The surface covered by the binder lay on a VOC domain-containing protein from Bacteroidota, where two helices, a short stretch of strand and neighbouring loops presented a mix of acidic and nonpolar side chains. All structures and binding effects described here were computed, and only experiments could confirm them.

Target sequence: MIEFIRADHINICVPPERLEEALIFYTEIVGLRKIARPDHLFTTPGYWFDIGDIQLHVGVEPLKPVSVRHIAFEIKNMDNALKHIKAHNVEILEEPVIPGRKRFAFHDPFGNRMELLQIVEL

Starting binder, a 66-residue minibinder: GDSAFASLSNREAFPRFFRAVRENLDDLLEADEDELEDFAERQAKKLRRRKYSPKVLRKFVRRLAA

This is the structural model for those sequences.
Amino acid sequence: MIEFIRADHINICVPPERLEEALIFYTEIVGLRKIARPDHLFTTPGYWFDIGDIQLHVGVEPLKPVSVRHIAFEIKNMDNALKHIKAHNVEILEEPVIPGRKRFAFHDPFGNRMELLQIVEL
Amino acid sequence: GDSAFASLSNREAFPRFFRAVRENLDDLLEADEDELEDFAERQAKKLRRRKYSPKVLRKFVRRLAA
């Protein structure tokens, strides 16, 4: 039996030649904090970030087609998140309504789909 | 030619904006607020998108220079 506790981190990829672009997007547009990555343990470049209580890892691979695959993060204060994302020229994608949740998605510049949601109880 | 009047998505516009900043990095590092504003306005017009403020643009420039 596997007794899961939680996700430890999420890994996404960008083309290797666009890694610095990803650094800027995730720090200056998304607002994540870059954290130390033990680069000497890896044969490929990348960046790690804090995201809530876990980490976002950005690695490299050739550009892939956009797909329905996505990551969903629970956030605080949906109105502030929408204001922030729109102010930074990131288009929101509408999501089907799920009762008890406010949510939207966006694509990063590399085709990764990100969903942000806030649980609301009424 | 291709018409460039349609608004570009973030997936298309951000890499073009990033490249424009990188290609002009030395000049942008020395730019005053008015020069940053002019650059941001030219890029916003080219990309048919909202311009970044000089404050945001300066953050991009400094991050790329580091």

Each trial changed the best design so far, called the template, and was compared with it. Residues belong to the binder unless marked as the target's.

In trial 1, once L8H + R11Y was introduced into the first helix, the design became a weaker predicted binder. Neither it nor the starting template could be placed reliably on the target, so contacts offered no explanation.

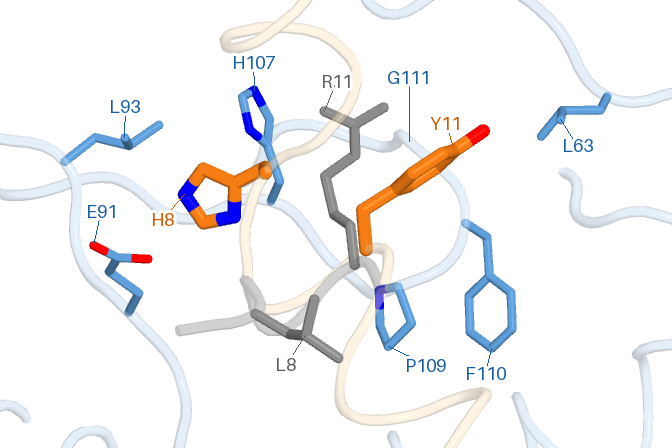
L8H + R11Y near target E91, H107 and P109, with old side chains in gray, new ones in orange and target residues in blue. Here and below, any dashes link polar atoms that lie close in one sampled model; only those that persist from model to model count as bonds in the text.

With R49Q + R50K + F60M applied in trial 2, predicted binding was enhanced, and the variant became the template. A well-defined pose emerged. In the loop before the third helix, Q49 lay against target N89 and the K50 backbone hydrogen-bonded to it. M60, in the third helix, rested on target I24, E28 and I29. Flexible methionine may have fitted this partly nonpolar patch better than a rigid ring, although its share of the gain was unknown.

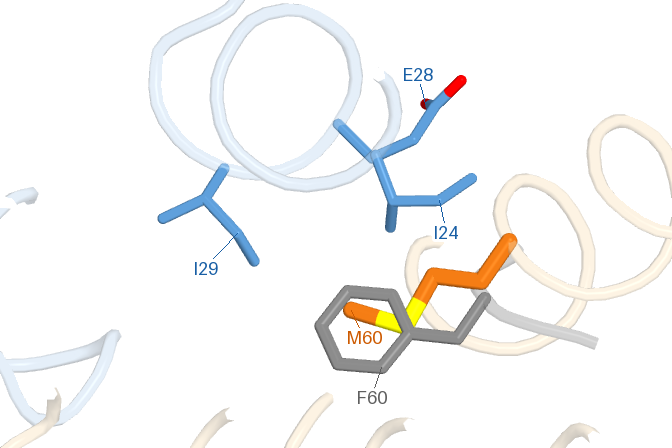
F60M beside target I24, E28 and I29.

The predicted effect of R22N + K50F + L64F on affinity, in trial 3, was strongly detrimental, and the pose became uncertain. In the template, first-helix R22 had formed a salt bridge with target E20, K50 had bonded to target N89, and third-helix L64 had touched target E20 and I24. Asparagine gave up the charge, and either new ring could have been awkward to accommodate.

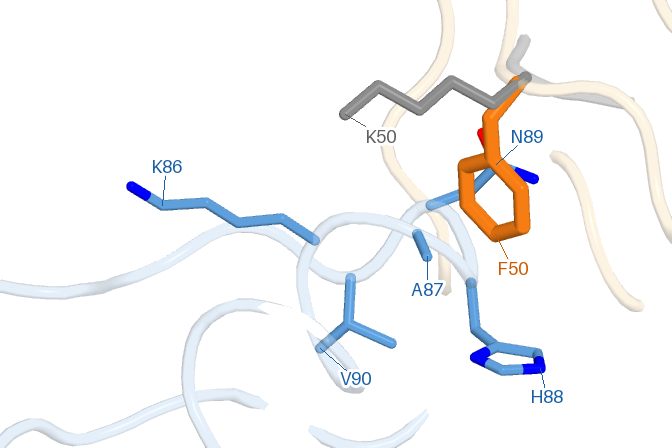
K50F near target K86, A87, H88 and N89, with the variant laid onto the earlier design's pose.

For Q49S + Y52I + R63K in trial 4, the computed call was much weaker binding, with no dependable placement. Besides Q49, this altered loop residue Y52, which had leaned on target I29 and H88, and third-helix R63. That arginine had lain across target L23, I24 and T27, hydrogen-bonding to T27 and pairing with target E28. Lysine kept the charge but lacked the branched guanidinium group that could serve both partners.

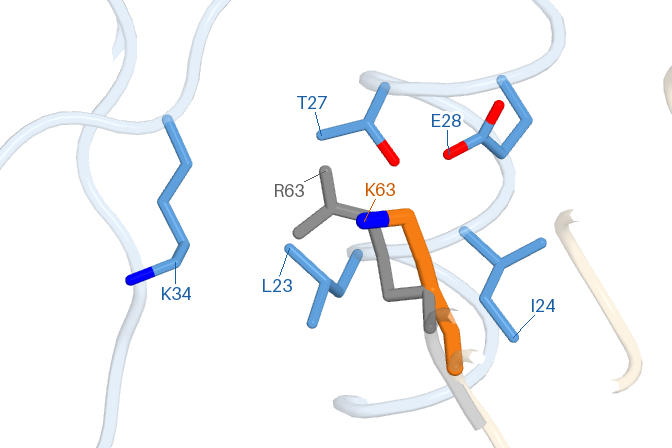
R63K beside target L23, I24, T27 and E28.

In trial 5, the modelled grip of the N10R + F18M + Q49A variant loosened, and its position was unresolved. In the first helix, N10 had touched target V90 and hydrogen-bonded to the backbone of target H107, while F18 had covered target E20, E21 and I24. Arginine was possibly too long for the first site, methionine lacked a flat face for the second, and alanine offered less to target N89.

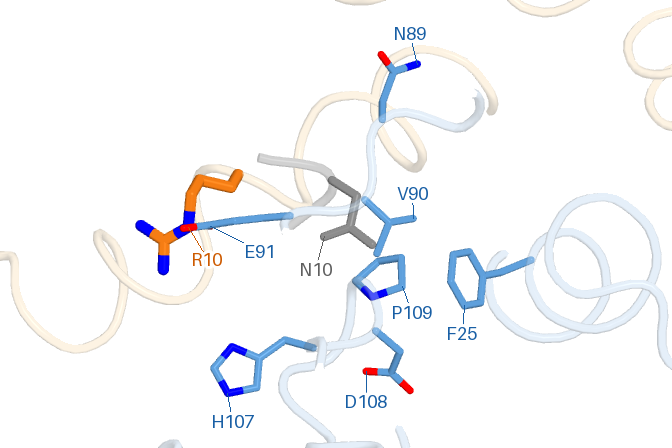
N10R near target V90, E91 and H107, with the variant laid onto the earlier design's pose.

The R22L + K50P variant of trial 6 was expected to bind less tightly than the template and had no settled pose. Leucine could not keep the salt bridge to target E20. Proline, which restricts the backbone and has no amide hydrogen, may have disturbed the loop's bond to target N89.

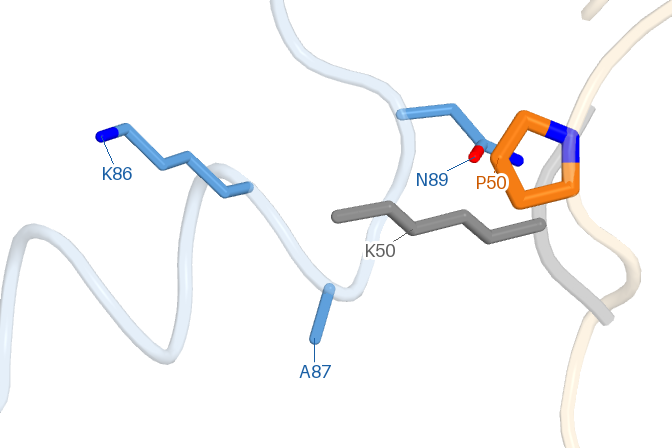
K50P beside target K86, A87 and N89.

Once R22M + V56I + M60A + R63E was introduced in trial 7, predicted binding weakened, and the pose was again uncertain. Third-helix V56 had only grazed target E28 and H88. The other changes seemed more consequential, since they removed the charge facing target E20, shortened the side chain over target I24 and I29, and put an acid where arginine had paired with target E28.

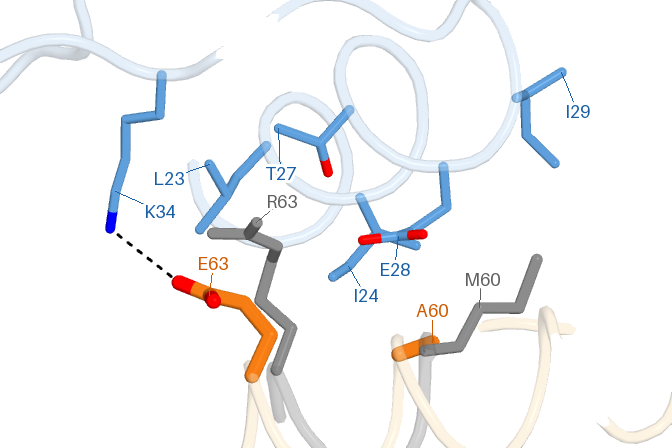
M60A + R63E beside target I24, T27, E28 and I29.

With N10S + K59R applied in trial 8, modelled binding was enhanced, and both changes were carried forward. S10 kept the contact with target V90, added target E91, and hydrogen-bonded to the E91 backbone in place of that of target H107. In the third helix, K59 had merely touched target E28, whereas R59 formed a salt bridge, plausibly helped by arginine's reach. P15 gained contacts with target E21 and P109, while M60 lost target I29.

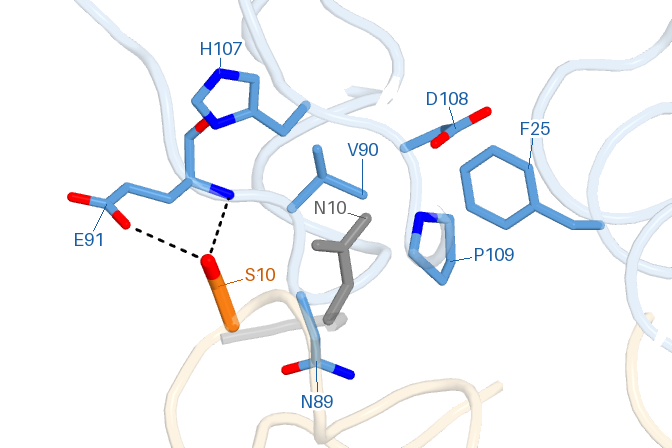
N10S near target V90, E91 and H107.

In trial 9, the computed effect of S10G + P15I + R22M was highly detrimental, leaving no trustworthy pose. Glycine removed the serine side chain beside target V90 and E91, and methionine removed the charge paired with target E20. Branched isoleucine may have crowded the space where first-helix P15 had met target E21 and P109.

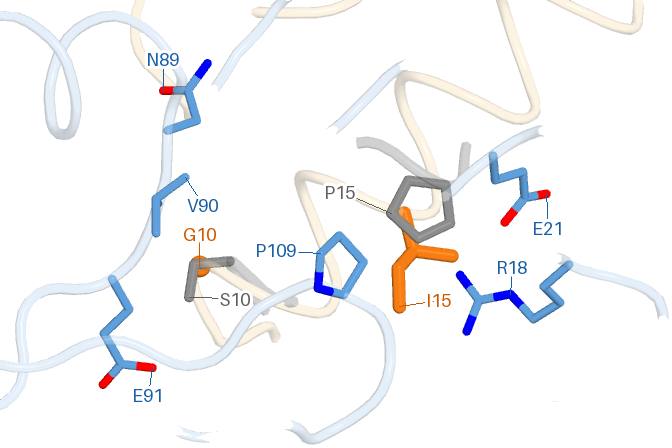
S10G + P15I near target E21, V90, E91 and P109.

For A6R + S7D + P15G + R42E in trial 10, the predicted call was improved binding, and this variant became the template. Positions 6 and 7 in the first helix and 42 in the second made no lasting target contact before or after. G15 exchanged proline's contacts for a backbone hydrogen bond to target E21, perhaps allowed by the freed amide, while S10 lost target V90. The gain could not be assigned to one change.

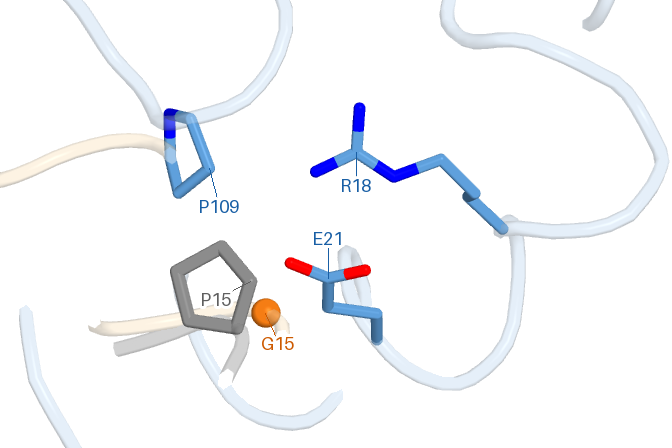
P15G beside target R18, E21 and P109.

The predicted grip of the R11A + K50M + Y52I variant loosened greatly in trial 11, and its placement became unreliable. First-helix R11 had rested on target P109. K50 had touched target A87 and hydrogen-bonded to the backbone of target K86, and Y52 had bonded to that of target H88. The replacements had no polar side-chain groups, which probably left the loop less well anchored.

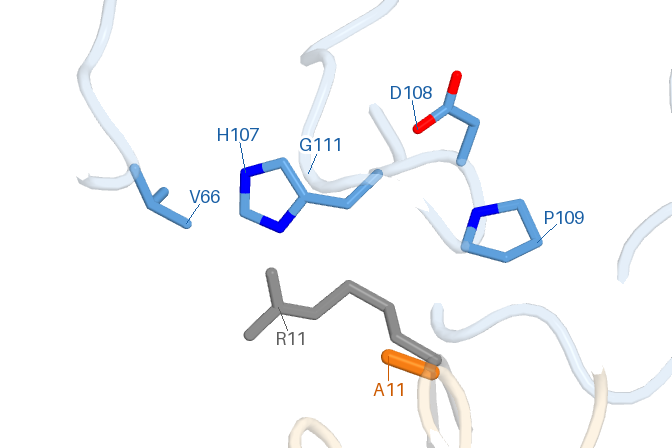
R11A near target H107, D108 and P109.

The Y52M + M60S variant of trial 12 was expected to bind far less tightly. M52 only brushed target I29 and lost both the contact and the hydrogen bond with target H88. M60 had again spanned target I24, E28 and I29 in this template, but S60 reached only I24. First-helix F14 also lost target I29, suggesting that this nonpolar residue needed cover from several sides.

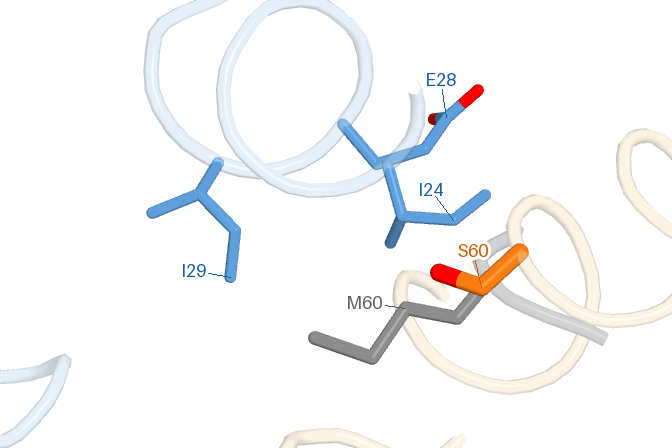
M60S beside target I24, E28 and I29.

Once F18W + R59K + L64Y was introduced in trial 13, the design became a much weaker predicted binder with an ill-defined pose. Returning to lysine undid the change that had brought a salt bridge to target E28. F18 and L64 had both touched target I24, where larger, more polar rings may have fitted poorly.

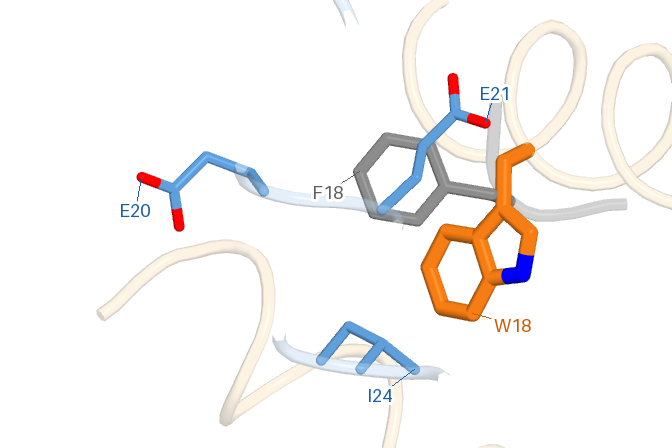
F18W beside target E20, E21 and I24.

With K50R + Y52N applied in trial 14, computed binding was sharply reduced. R50 kept the backbone bond to target N89 but lost target K86 and A87, and N52 made no persistent contact. Asparagine was presumably too short to replace tyrosine against target I29 and H88, and keeping the positive charge at position 50 did not preserve lysine's contacts.

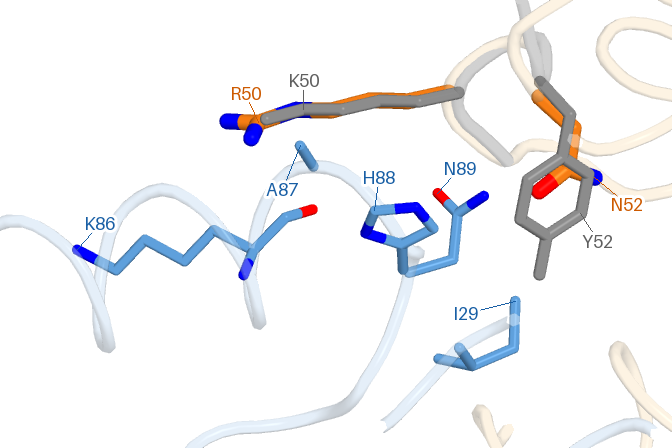
K50R + Y52N near target I29, K86, A87, H88 and N89.

The predicted effect of E12R + K55E in trial 15 was strongly beneficial, and both changes were retained. Neither position, in the first and third helices respectively, touched the target steadily before or after. Elsewhere, R6 and D7 came to lie against target E91, with R6 forming a salt bridge. The charge reversals may have repositioned the first helix, but direct contacts did not explain the gain.

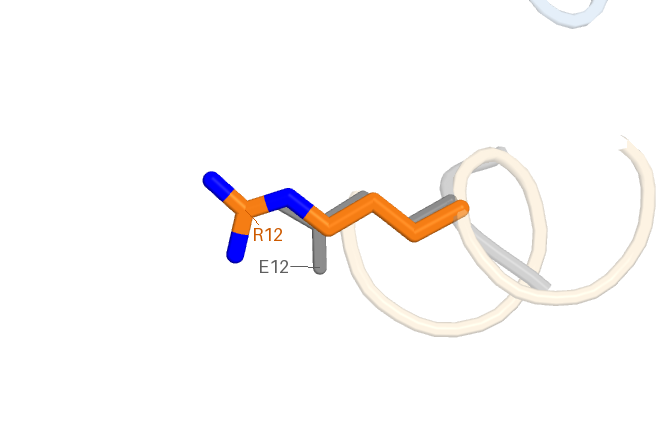
E12R, with no target residue close enough to be drawn.

For F5E + R63V in trial 16, the modelled call was greatly weakened binding. Position 5, in the first helix, stayed out of steady contact. V63 touched target E20 and I24 but lost target L23, the hydrogen bond to target T27 and the salt bridge to target E28. S10 gained contacts with target V90 and E91, while D7 left target E91 and R11 left target D108 and P109, suggesting a shifted binder.

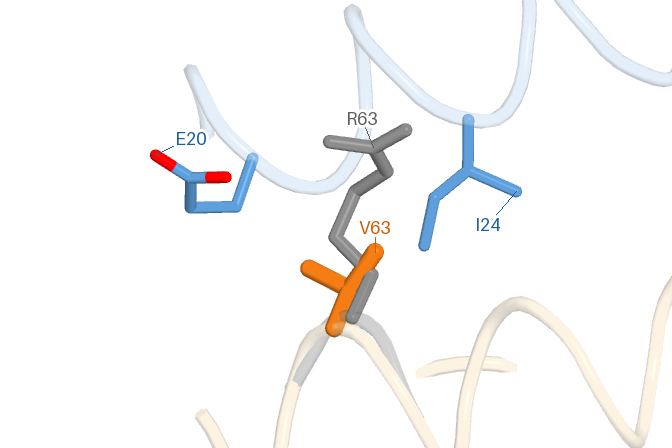
R63V beside target E20 and I24, with the old binder laid onto the new pose.

In trial 17, the computed grip of the D2S + R63V variant loosened markedly. Position 2, at the start of the first helix, made no stable contact either way, and V63 retained only target I24. S10 and R11 changed contacts as in the previous trial, and M60 lost target E28. Two large losses with different noncontacting partners pointed to R63V as the likely cause.

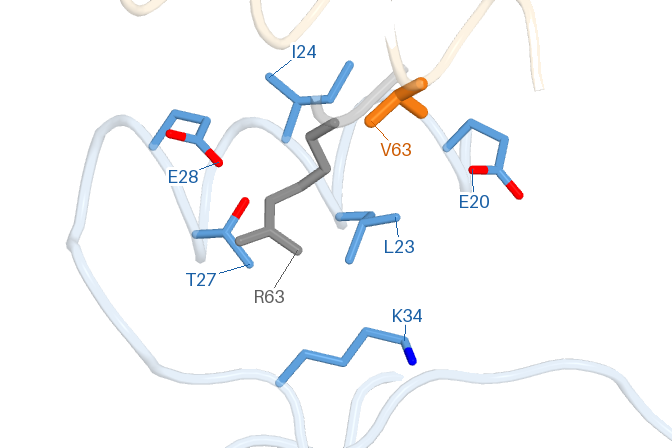
R63V near target L23, I24, T27 and E28.

The D7K + Q49E + Y52W + R59H variant of trial 18 was expected to bind far less tightly and could not be positioned with confidence. D7 had touched target E91, L93 and H107, hydrogen-bonding to H107, and lysine reversed its charge. Glutamate added a charge beside target N89, tryptophan lacked tyrosine's hydroxyl near target H88, and short, mostly neutral histidine was unlikely to keep the salt bridge to target E28.

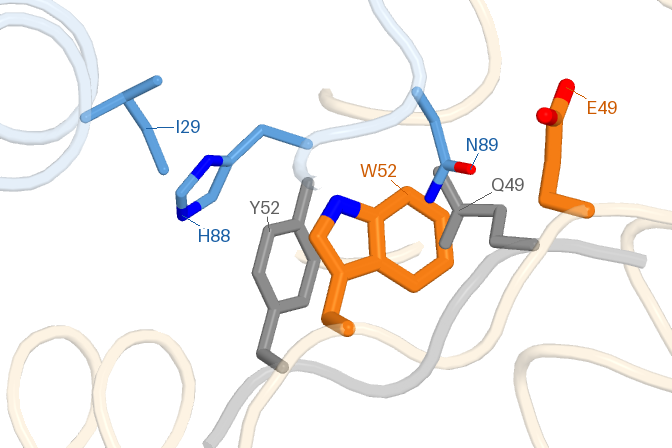
Q49E + Y52W near target I29, H88 and N89.

The best design overall came from trial 15. It had a confidently modelled interface and was predicted to bind far better than the start, from which it differed by A6R + S7D + N10S + E12R + P15G + R42E + R49Q + R50K + K55E + K59R + F60M.

Final binder: GDSAFRDLSSRRAFGRFFRAVRENLDDLLEADEDELEDFAEEQAKKLRQKKYSPEVLRRMVRRLAA

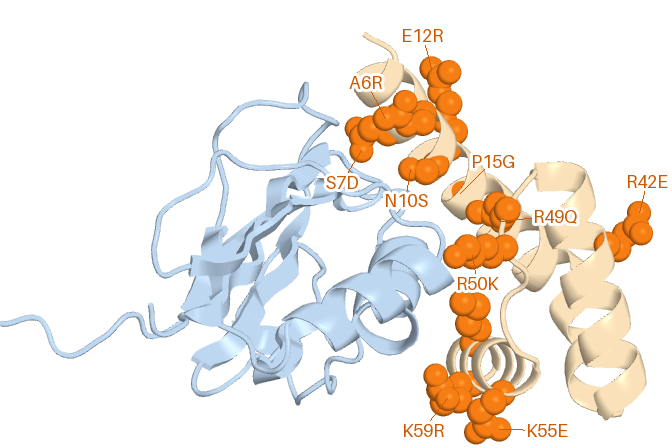
The final complex, with the target in pale blue, the binder in pale orange and side chains that differ from the start as orange spheres.

The predictions favored a binder that covered target I24 and I29 with nonpolar side chains and met the nearby acid with arginine, although no change was tested alone. F14 lay over target F25, I29 and P109, F18 and L64 over target I24, and M60 over both isoleucines. R59 and R63 paired with target E28, and R63 also bonded to target T27. In the loop, Q49 and K50 held target N89, while Y52 supplied a ring and a hydrogen bond at target H88. At the other edge, the favored residues were R6 against target E91, D7 against target H107 and R11 along target H107 to P109, with small residues at positions 10 and 15.

The clearest changes to avoid were replacements of R63 or Y52, since every variant carrying one fared worse in prediction. Less directly, the predictions also disfavored small residues at position 60, larger rings at 18 and 64, and replacement of K50 or R59. Charges outside the interface appeared to matter too, as the E12R + K55E pair brought a large predicted gain without steady target contact.